Engineer: The target is a bacterial DUF4286 family protein: MSLYYIISCDAVPGEEENLDEFLSQRAVPFWVSQPGVRAVQVLGTILSDDSKRLIIIEVADLEDLERIQAQREHRHLRRQLLAYAGHATSQIYYTVAFVSAP

The starting binder is a nanobody, numbered sequentially along its chain: EVQLVESGGGLVQPGGSLRLSCTASGMIYDLNDMGWYRQAPGNQRELAATITSDGSTNYADSVKGRFTISRDKNTVYLQMNSLKPEDTAVYYCHLIEYDENYDGRAYWGQGTQVTVSS

Predicted complex (target, then binder):
Amino acid sequence: MSLYYIISCDAVPGEEENLDEFLSQRAVPFWVSQPGVRAVQVLGTILSDDSKRLIIIEVADLEDLERIQAQREHRHLRRQLLAYAGHATSQIYYTVAFVSAP
Amino acid sequence: EVQLVESGGGLVQPGGSLRLSCTASGMIYDLNDMGWYRQAPGNQRELAATITSDGSTNYADSVKGRFTISRDKNTVYLQMNSLKPEDTAVYYCHLIEYDENYDGRAYWGQGTQVTVSS
């Protein structure tokens, strides 16, 4: 089963479009191109007045994730994220349960 | 709480020089970058220069060779030489602090105006 590297952030007020442009055009293309990454999703909220984003990076295993996190480009992108979001946190998740609907 | 205090902006003729400074006060993580962003009227805020706590620097292509960033502990300096009208902008001191996972926070100064005009 995959691991999920999840980054949570909000846009600095007035930077919402810049954050989304950065994520879609620079950050996501980097992550999805890395060996061991299975998928990348960027989620926003609905029915609320916030700019919260979840960046969900599905990786094959911890070794692949650690290799990606050690790259200079990854570190650069994570620091650039703070310029648009002002605050960011991350965690690594594993699947506790998964059932597809018929 | 981290606070950033900027100084050094002003009016200068093309070809002139200015030196910006910014001091960070408060509790700051050991891993941090300080630097300068700038924003001209009608444009997006853009990076000018950054320097890490261990002294590694990064410059926008538009300022390489003309601007020099340096740092003494929690004070960052931007020496701006050979100034051009296109350097006219509000310059914002910027600090990001982060842990080993690059989770962290950013802080911004209030900005200082630099105007390059004859």

How does it sit?

Analyst: Every structure and outcome here is a computed prediction, untested by experiment. The binder's CDR3 loop runs beside a short target strand, with Gly104 and Ala106 making backbone hydrogen bonds to the target's Ala88 and Gly86. On the neighbouring target helix, Arg78 and Arg79 form salt bridges with the binder's Asp103 and Asp33, respectively.

Engineer: Tell me if isoleucine 96 to methionine with asparagine 101 to tryptophan, both in the binder's CDR3, compromises predicted binding.

Analyst: Yes, predicted binding is compromised. Ile96 lies against the target's Arg79 and Leu82, whereas methionine trades Arg79 for Ala83. Trp101 keeps the backbone hydrogen bond to target Arg78 and adds contact with Gln69. These contacts don't clearly explain the loss.

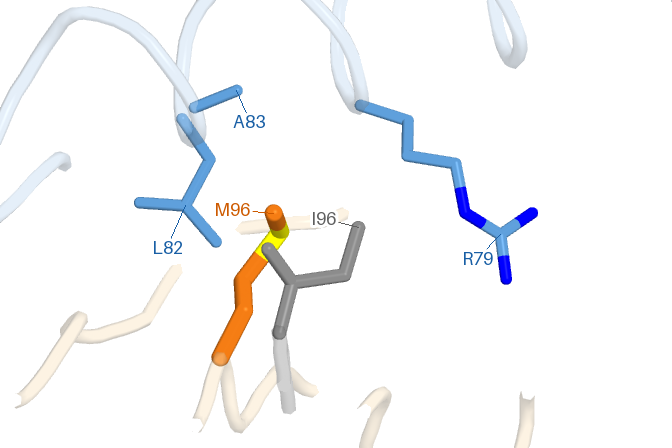
Isoleucine 96 to methionine near Arg79, Leu82 and Ala83, with the old side chain gray, the new one orange and target residues blue. These views use one predicted model apiece and draw its polar contacts as dashes; a bond that most other predictions lack is treated as absent in the text.

Engineer: Consider aspartate 33 to glycine in CDR1 with aspartate 103 to glutamate in CDR3. Does that raise, lower or preserve predicted binding?

Analyst: It lowers it sharply, leaving no reliable pose. Glycine cannot pair with the target's Arg79. Glutamate keeps its charge but may be too long to copy Asp103's bonds to target Arg78 and Ser90.

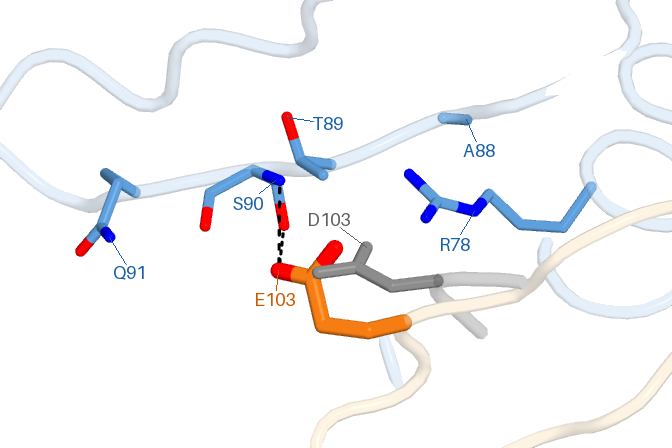
Aspartate 103 to glutamate, with target Arg78 and Ala88 through Gln91.

Engineer: True or false: with tyrosine 102 to phenylalanine and alanine 106 to valine, the binder is predicted to bind less well than the starting design.

Analyst: True, far less well, and its modelled placement becomes uncertain. Tyr102 rests against the target's Arg75, Arg78 and Arg79. Phenylalanine drops its hydroxyl, while valine adds bulk beside target Gly86. Either could be responsible.

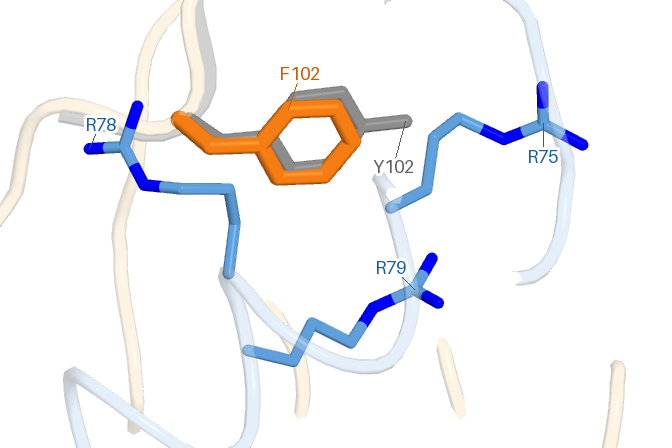
Tyrosine 102 to phenylalanine, with target Arg75, Arg78 and Arg79.

Engineer: With tyrosine 102 to glutamate and aspartate 103 to glutamate, is modelled binding tightened or loosened?

Analyst: Greatly loosened, by the look of it, with no trustworthy pose. Negative charge might seem to suit the target's arginines, but it apparently cannot replace the ring's packing and the shorter aspartate's fit together.

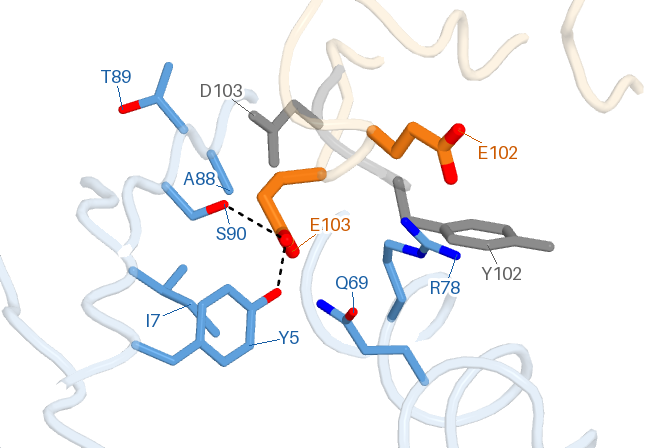
Glutamate substitutions at 102 and 103, with target residues including Arg78, Thr89 and Ser90.

Engineer: Describe the change in predicted affinity from aspartate 33 to glutamate with aspartate 103 to asparagine.

Analyst: Predicted affinity falls steeply, and no convincing complex emerges. Neutral asparagine cannot form Asp103's salt bridge to target Arg78, while Glu33 lengthens the side chain facing Arg79. Their effects can't be separated here.

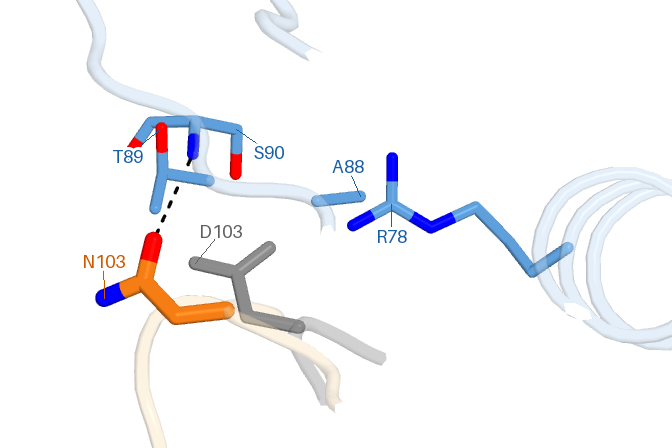
Aspartate 103 to asparagine, with target Arg78, Ala88, Thr89 and Ser90.

Engineer: Tell me if asparagine 101 to arginine with tyrosine 102 to histidine compromises predicted binding.

Analyst: Yes, severely, and the prediction finds no dependable pose. Both original residues bond to target Arg78 through the backbone. Adding positive charge nearby may cause repulsion, and histidine offers the target's arginines a smaller ring.

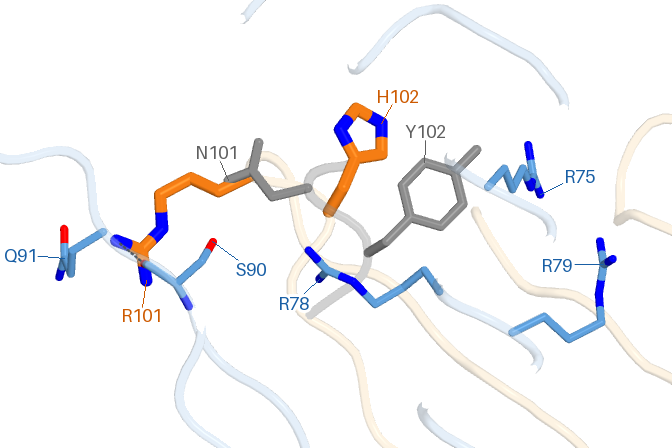
Asparagine 101 to arginine and tyrosine 102 to histidine, with target Arg75, Arg78, Arg79, Ser90 and Gln91.

Engineer: Consider tyrosine 102 to glutamate with arginine 105 to glutamine. Does predicted binding rise, fall or hold?

Analyst: It falls a long way, and the pose is unresolved. This mutant removes the ring lying against the target's arginines and shortens the side chain resting on target His87. Keeping Asp103 is evidently not enough.

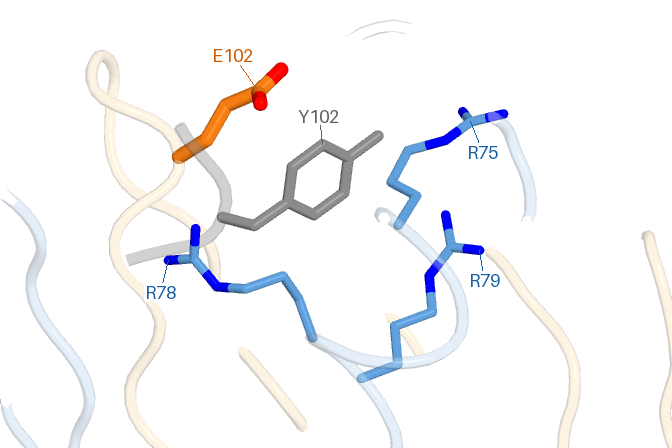
Tyrosine 102 to glutamate, with target Arg75, Arg78 and Arg79.

Engineer: True or false: tyrosine 102 to tryptophan with aspartate 103 to valine leaves predicted binding below the starting design's.

Analyst: True, far below, without a credible pose. Tryptophan is aromatic but bulkier, and valine's side chain can make neither the salt bridge to target Arg78 nor the hydrogen bonds to Ser90.

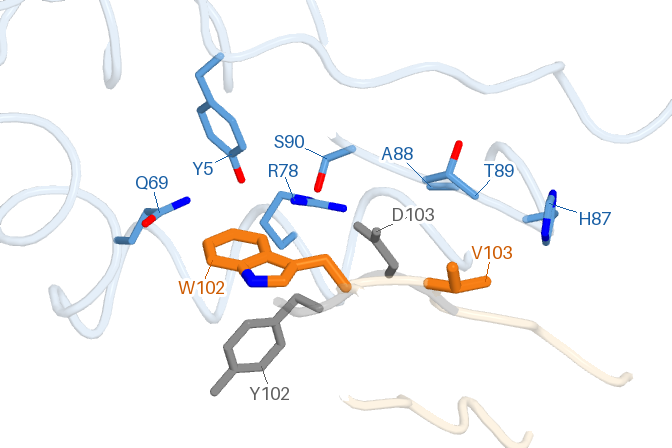
Tyrosine 102 to tryptophan and aspartate 103 to valine, overlaid on the earlier pose, with target residues including Arg78 and Ser90.

Engineer: Take aspartate 33 to asparagine, glutamate 97 to alanine, asparagine 101 to aspartate and glycine 104 to aspartate. Is modelled binding tightened or loosened?

Analyst: Much loosened, it seems, with no settled placement. Asn33 lacks the charge for target Arg79, and a side chain at 104 may disturb backbone pairing with target Ala88. Glu97 only grazes target Leu82, but no substitution can be singled out.

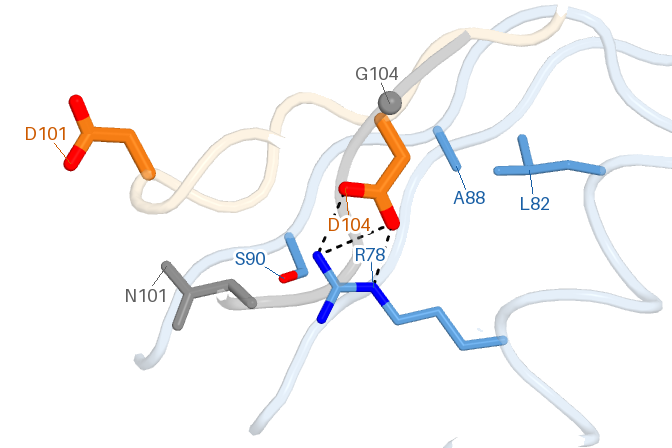
Aspartate substitutions at 101 and 104, with target Arg78, Leu82, Ala88 and Ser90.

Engineer: How does predicted affinity change with tyrosine 98 to asparagine and arginine 105 to glycine?

Analyst: It drops sharply, and the pose becomes unreliable. These CDR3 side chains cover the target's Arg79 and His87, respectively. Shrinking both probably sacrifices packing, and glycine may make the loop floppier. The starting design remains the best design so far.

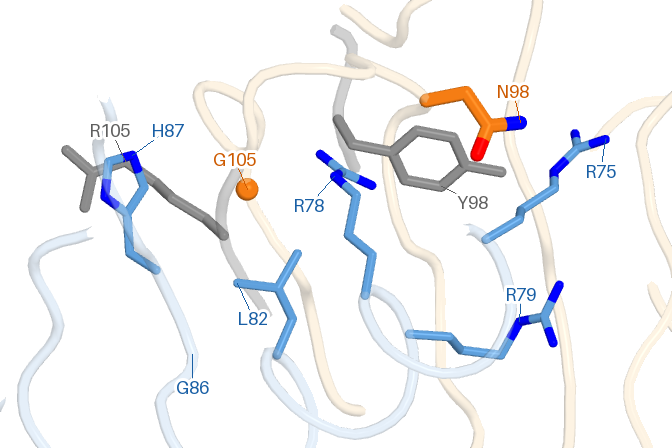
Tyrosine 98 to asparagine and arginine 105 to glycine, with target residues including Arg79 and His87.

Engineer: Tell me if predicted binding is compromised by aspartate 33 to glutamate, asparagine 58 to glutamate, isoleucine 96 to valine and alanine 106 to isoleucine.

Analyst: It isn't; predicted binding strengthens greatly, and the pose shifts. Glu33 forms salt bridges with target Arg75 as well as Arg79. In CDR2, where Asn58 only brushes target His76, Glu58 hydrogen-bonds to it and pairs with Arg72. Val96 touches target Arg79 but not Leu82, while Ile106 covers Leu82 and Ala83 and keeps the Gly86 backbone bond.

The binder's framework Tyr37 also gains hydrogen bonds to target Arg79 and Gln80, while Asn101 releases target Arg78. Longer acids and added hydrophobic packing plausibly share the credit. All four substitutions carry forward.

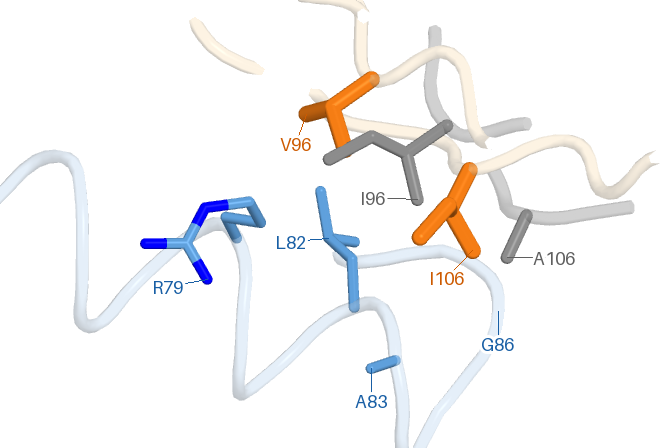
Alanine 106 to isoleucine and isoleucine 96 to valine, with target Arg79, Leu82, Ala83 and Gly86.

Engineer: From there, consider tyrosine 29 to serine, glutamate 58 to aspartate, valine 96 to isoleucine and isoleucine 106 to serine. Does that raise, lower or preserve predicted binding?

Analyst: It lowers it greatly. Position 29, in CDR1, makes no lasting contact either way. Asp58 pairs with target Arg75 and Arg79 instead of Arg72. Ile96 regains target Leu82, but Ser106 gives up Ala83, and the binder's Tyr37 loses its hydrogen bonds. Smaller side chains at 58 and 106 may undermine the shifted arrangement.

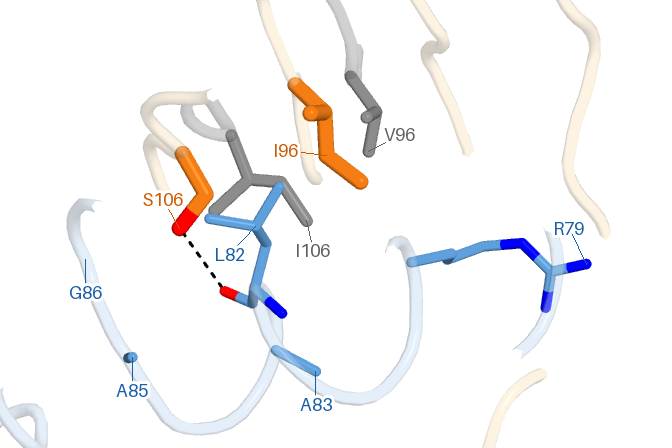
Isoleucine 106 to serine and valine 96 to isoleucine, with target residues including Arg79, Leu82 and Ala83.

Engineer: True or false: with aspartate 103 to asparagine and isoleucine 106 to alanine, predicted binding falls short of the best design so far.

Analyst: True, it is predicted to bind less well. Asp103 now just rests on target Thr89; asparagine keeps that and bonds to Ser90's backbone. Ala106 loses target Ala83, and the binder's Tyr37 again loses its hydrogen bonds. That points toward the reduced bulk at 106, without isolating it.

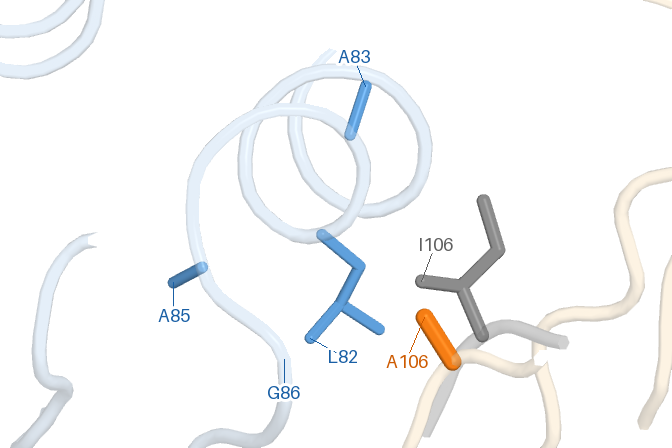
Isoleucine 106 to alanine, with target Leu82, Ala83, Ala85 and Gly86.

Engineer: With asparagine 101 to serine and tyrosine 102 to glycine, is modelled binding tightened or loosened?

Analyst: Tightened, by the look of it. In the shifted pose, Asn101 has no steady contact and Tyr102 only skims the target's Arg78 and Ser90. Their replacements hardly touch the target either, so contacts don't explain the gain; perhaps the loop turns more easily. This mutant becomes the best design so far.

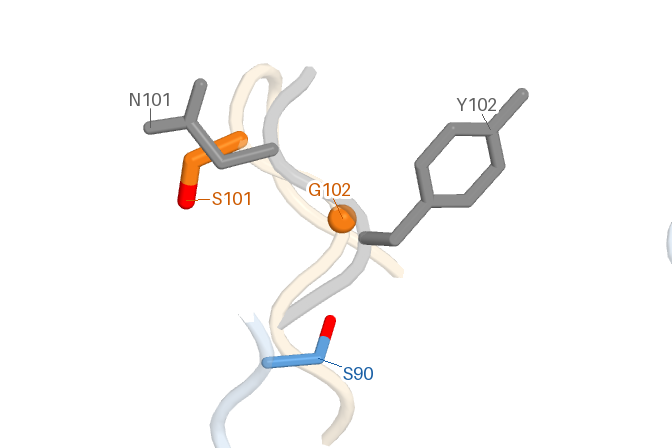
Asparagine 101 to serine and tyrosine 102 to glycine, with target Ser90.

Engineer: Describe the change in predicted affinity from threonine 57 to asparagine with arginine 105 to tyrosine.

Analyst: Predicted affinity holds about steady. Position 57, in CDR2, bonds to target Arg72 through its backbone, which asparagine preserves. Tyrosine rests on target His87 as arginine does, suggesting that packing there needs no charge. Neither substitution is kept.

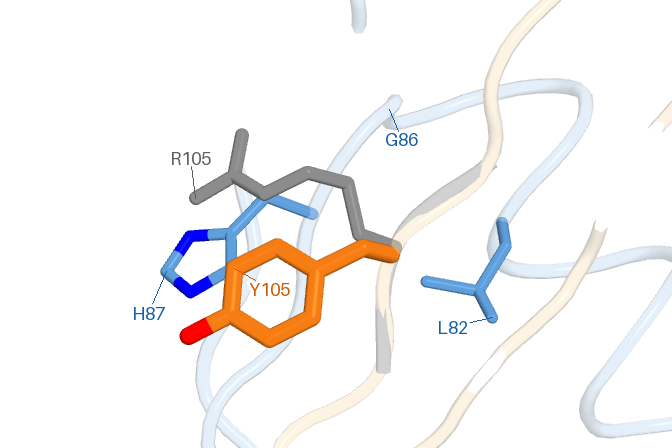
Arginine 105 to tyrosine, with target Leu82, Gly86 and His87.

Engineer: Tell me if threonine 50 to tryptophan with aspartate 103 to asparagine compromises predicted binding.

Analyst: Yes, badly, and no reliable pose remains. Thr50, in CDR2, just grazes target Arg79, so tryptophan may crowd that area. Asn103 keeps its contact with target Thr89 in an earlier mutant, making the tryptophan the likelier cause.

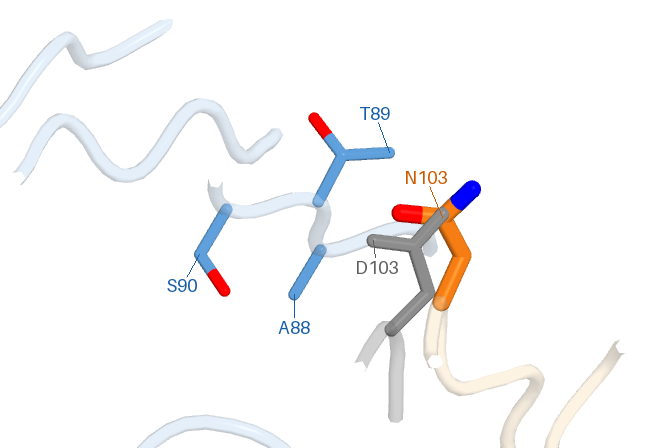
Aspartate 103 to asparagine, with target Ala88, Thr89 and Ser90.

Engineer: Consider glycine 104 to arginine with arginine 105 to aspartate. Does that raise, lower or preserve predicted binding?

Analyst: It lowers it drastically, leaving the placement uncertain. Arginine adds bulk and positive charge where the binder's backbone pairs with target Ala88, and aspartate offers little surface to cover target His87.

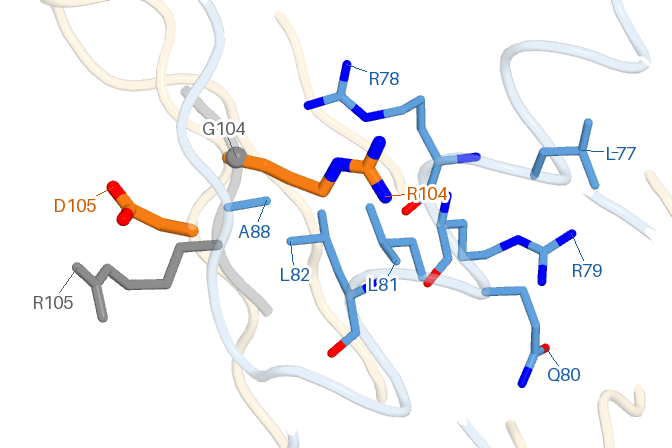
Glycine 104 to arginine and arginine 105 to aspartate, overlaid on the earlier pose, with target Leu77 through Leu82 and Ala88.

Engineer: True or false: threonine 57 to isoleucine, tyrosine 98 to methionine, serine 101 to methionine and arginine 105 to lysine leave predicted binding below the best design so far.

Analyst: True, far below. Ile57 loses the backbone bond to target Arg72. Met98 leaves target Leu82 to lie among the arginines, Met101 reaches target Tyr5, Arg78 and Ile92, and Lys105 stays on His87. Meanwhile the binder's Glu33 loses its Arg75 salt bridge and Tyr37 its hydrogen bonds. The new loop contacts seem not to repay those losses.

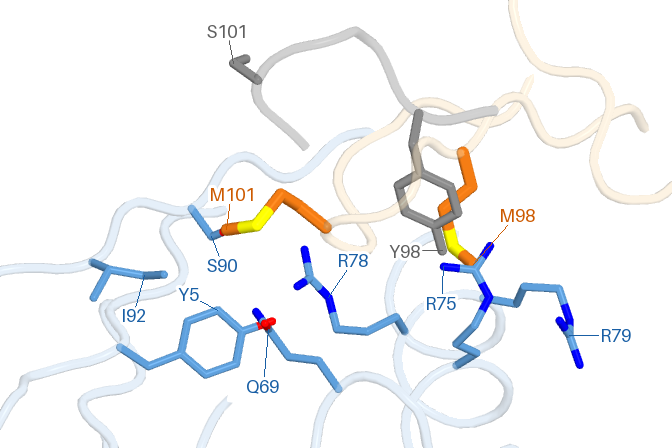
Methionine substitutions at 98 and 101, with target residues including Tyr5, Arg75, Arg78, Arg79 and Ile92.

Engineer: Which design is best overall?

Analyst: The one carrying Glu33, Glu58, Val96, Ser101, Gly102 and Ile106, predicted to bind far better than the start: EVQLVESGGGLVQPGGSLRLSCTASGMIYDLNEMGWYRQAPGNQRELAATITSDGSTEYADSVKGRFTISRDKNTVYLQMNSLKPEDTAVYYCHLVEYDESGDGRIYWGQGTQVTVSS

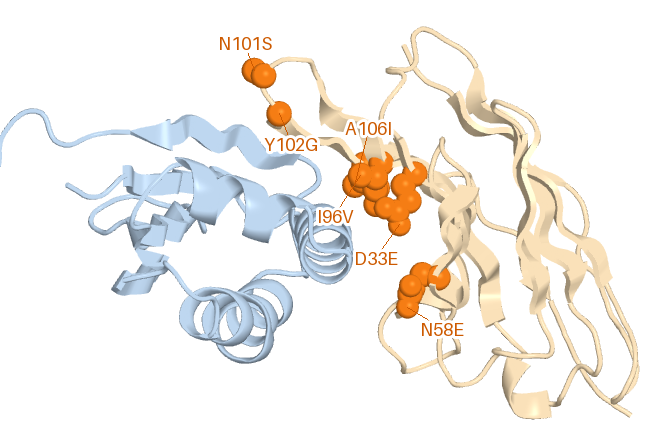
The final complex, with the target pale blue, the binder pale orange and the changed side chains as orange spheres.

Engineer: What does this target want from a binder?

Analyst: The predictions favor long acids facing its helix: binder Glu33 for target Arg75 and Arg79, and Glu58 for Arg72 and His76. They favor a bulky hydrophobic residue at 106 over target Leu82 and Ala83, with Val96 and Tyr98 packing nearby and Tyr37 bonding to target Arg79 and Gln80.

Along the target strand, they favor keeping Asp103, glycine at 104 for backbone pairing, and a large side chain at 105 against target His87. Small residues suit 101 and 102, though that is seen only in the shifted pose.

They disfavor bulk at 50, side chains at 104, and shrinking 58 or 106. Since the substitutions come in groups, each of these preferences is an inference.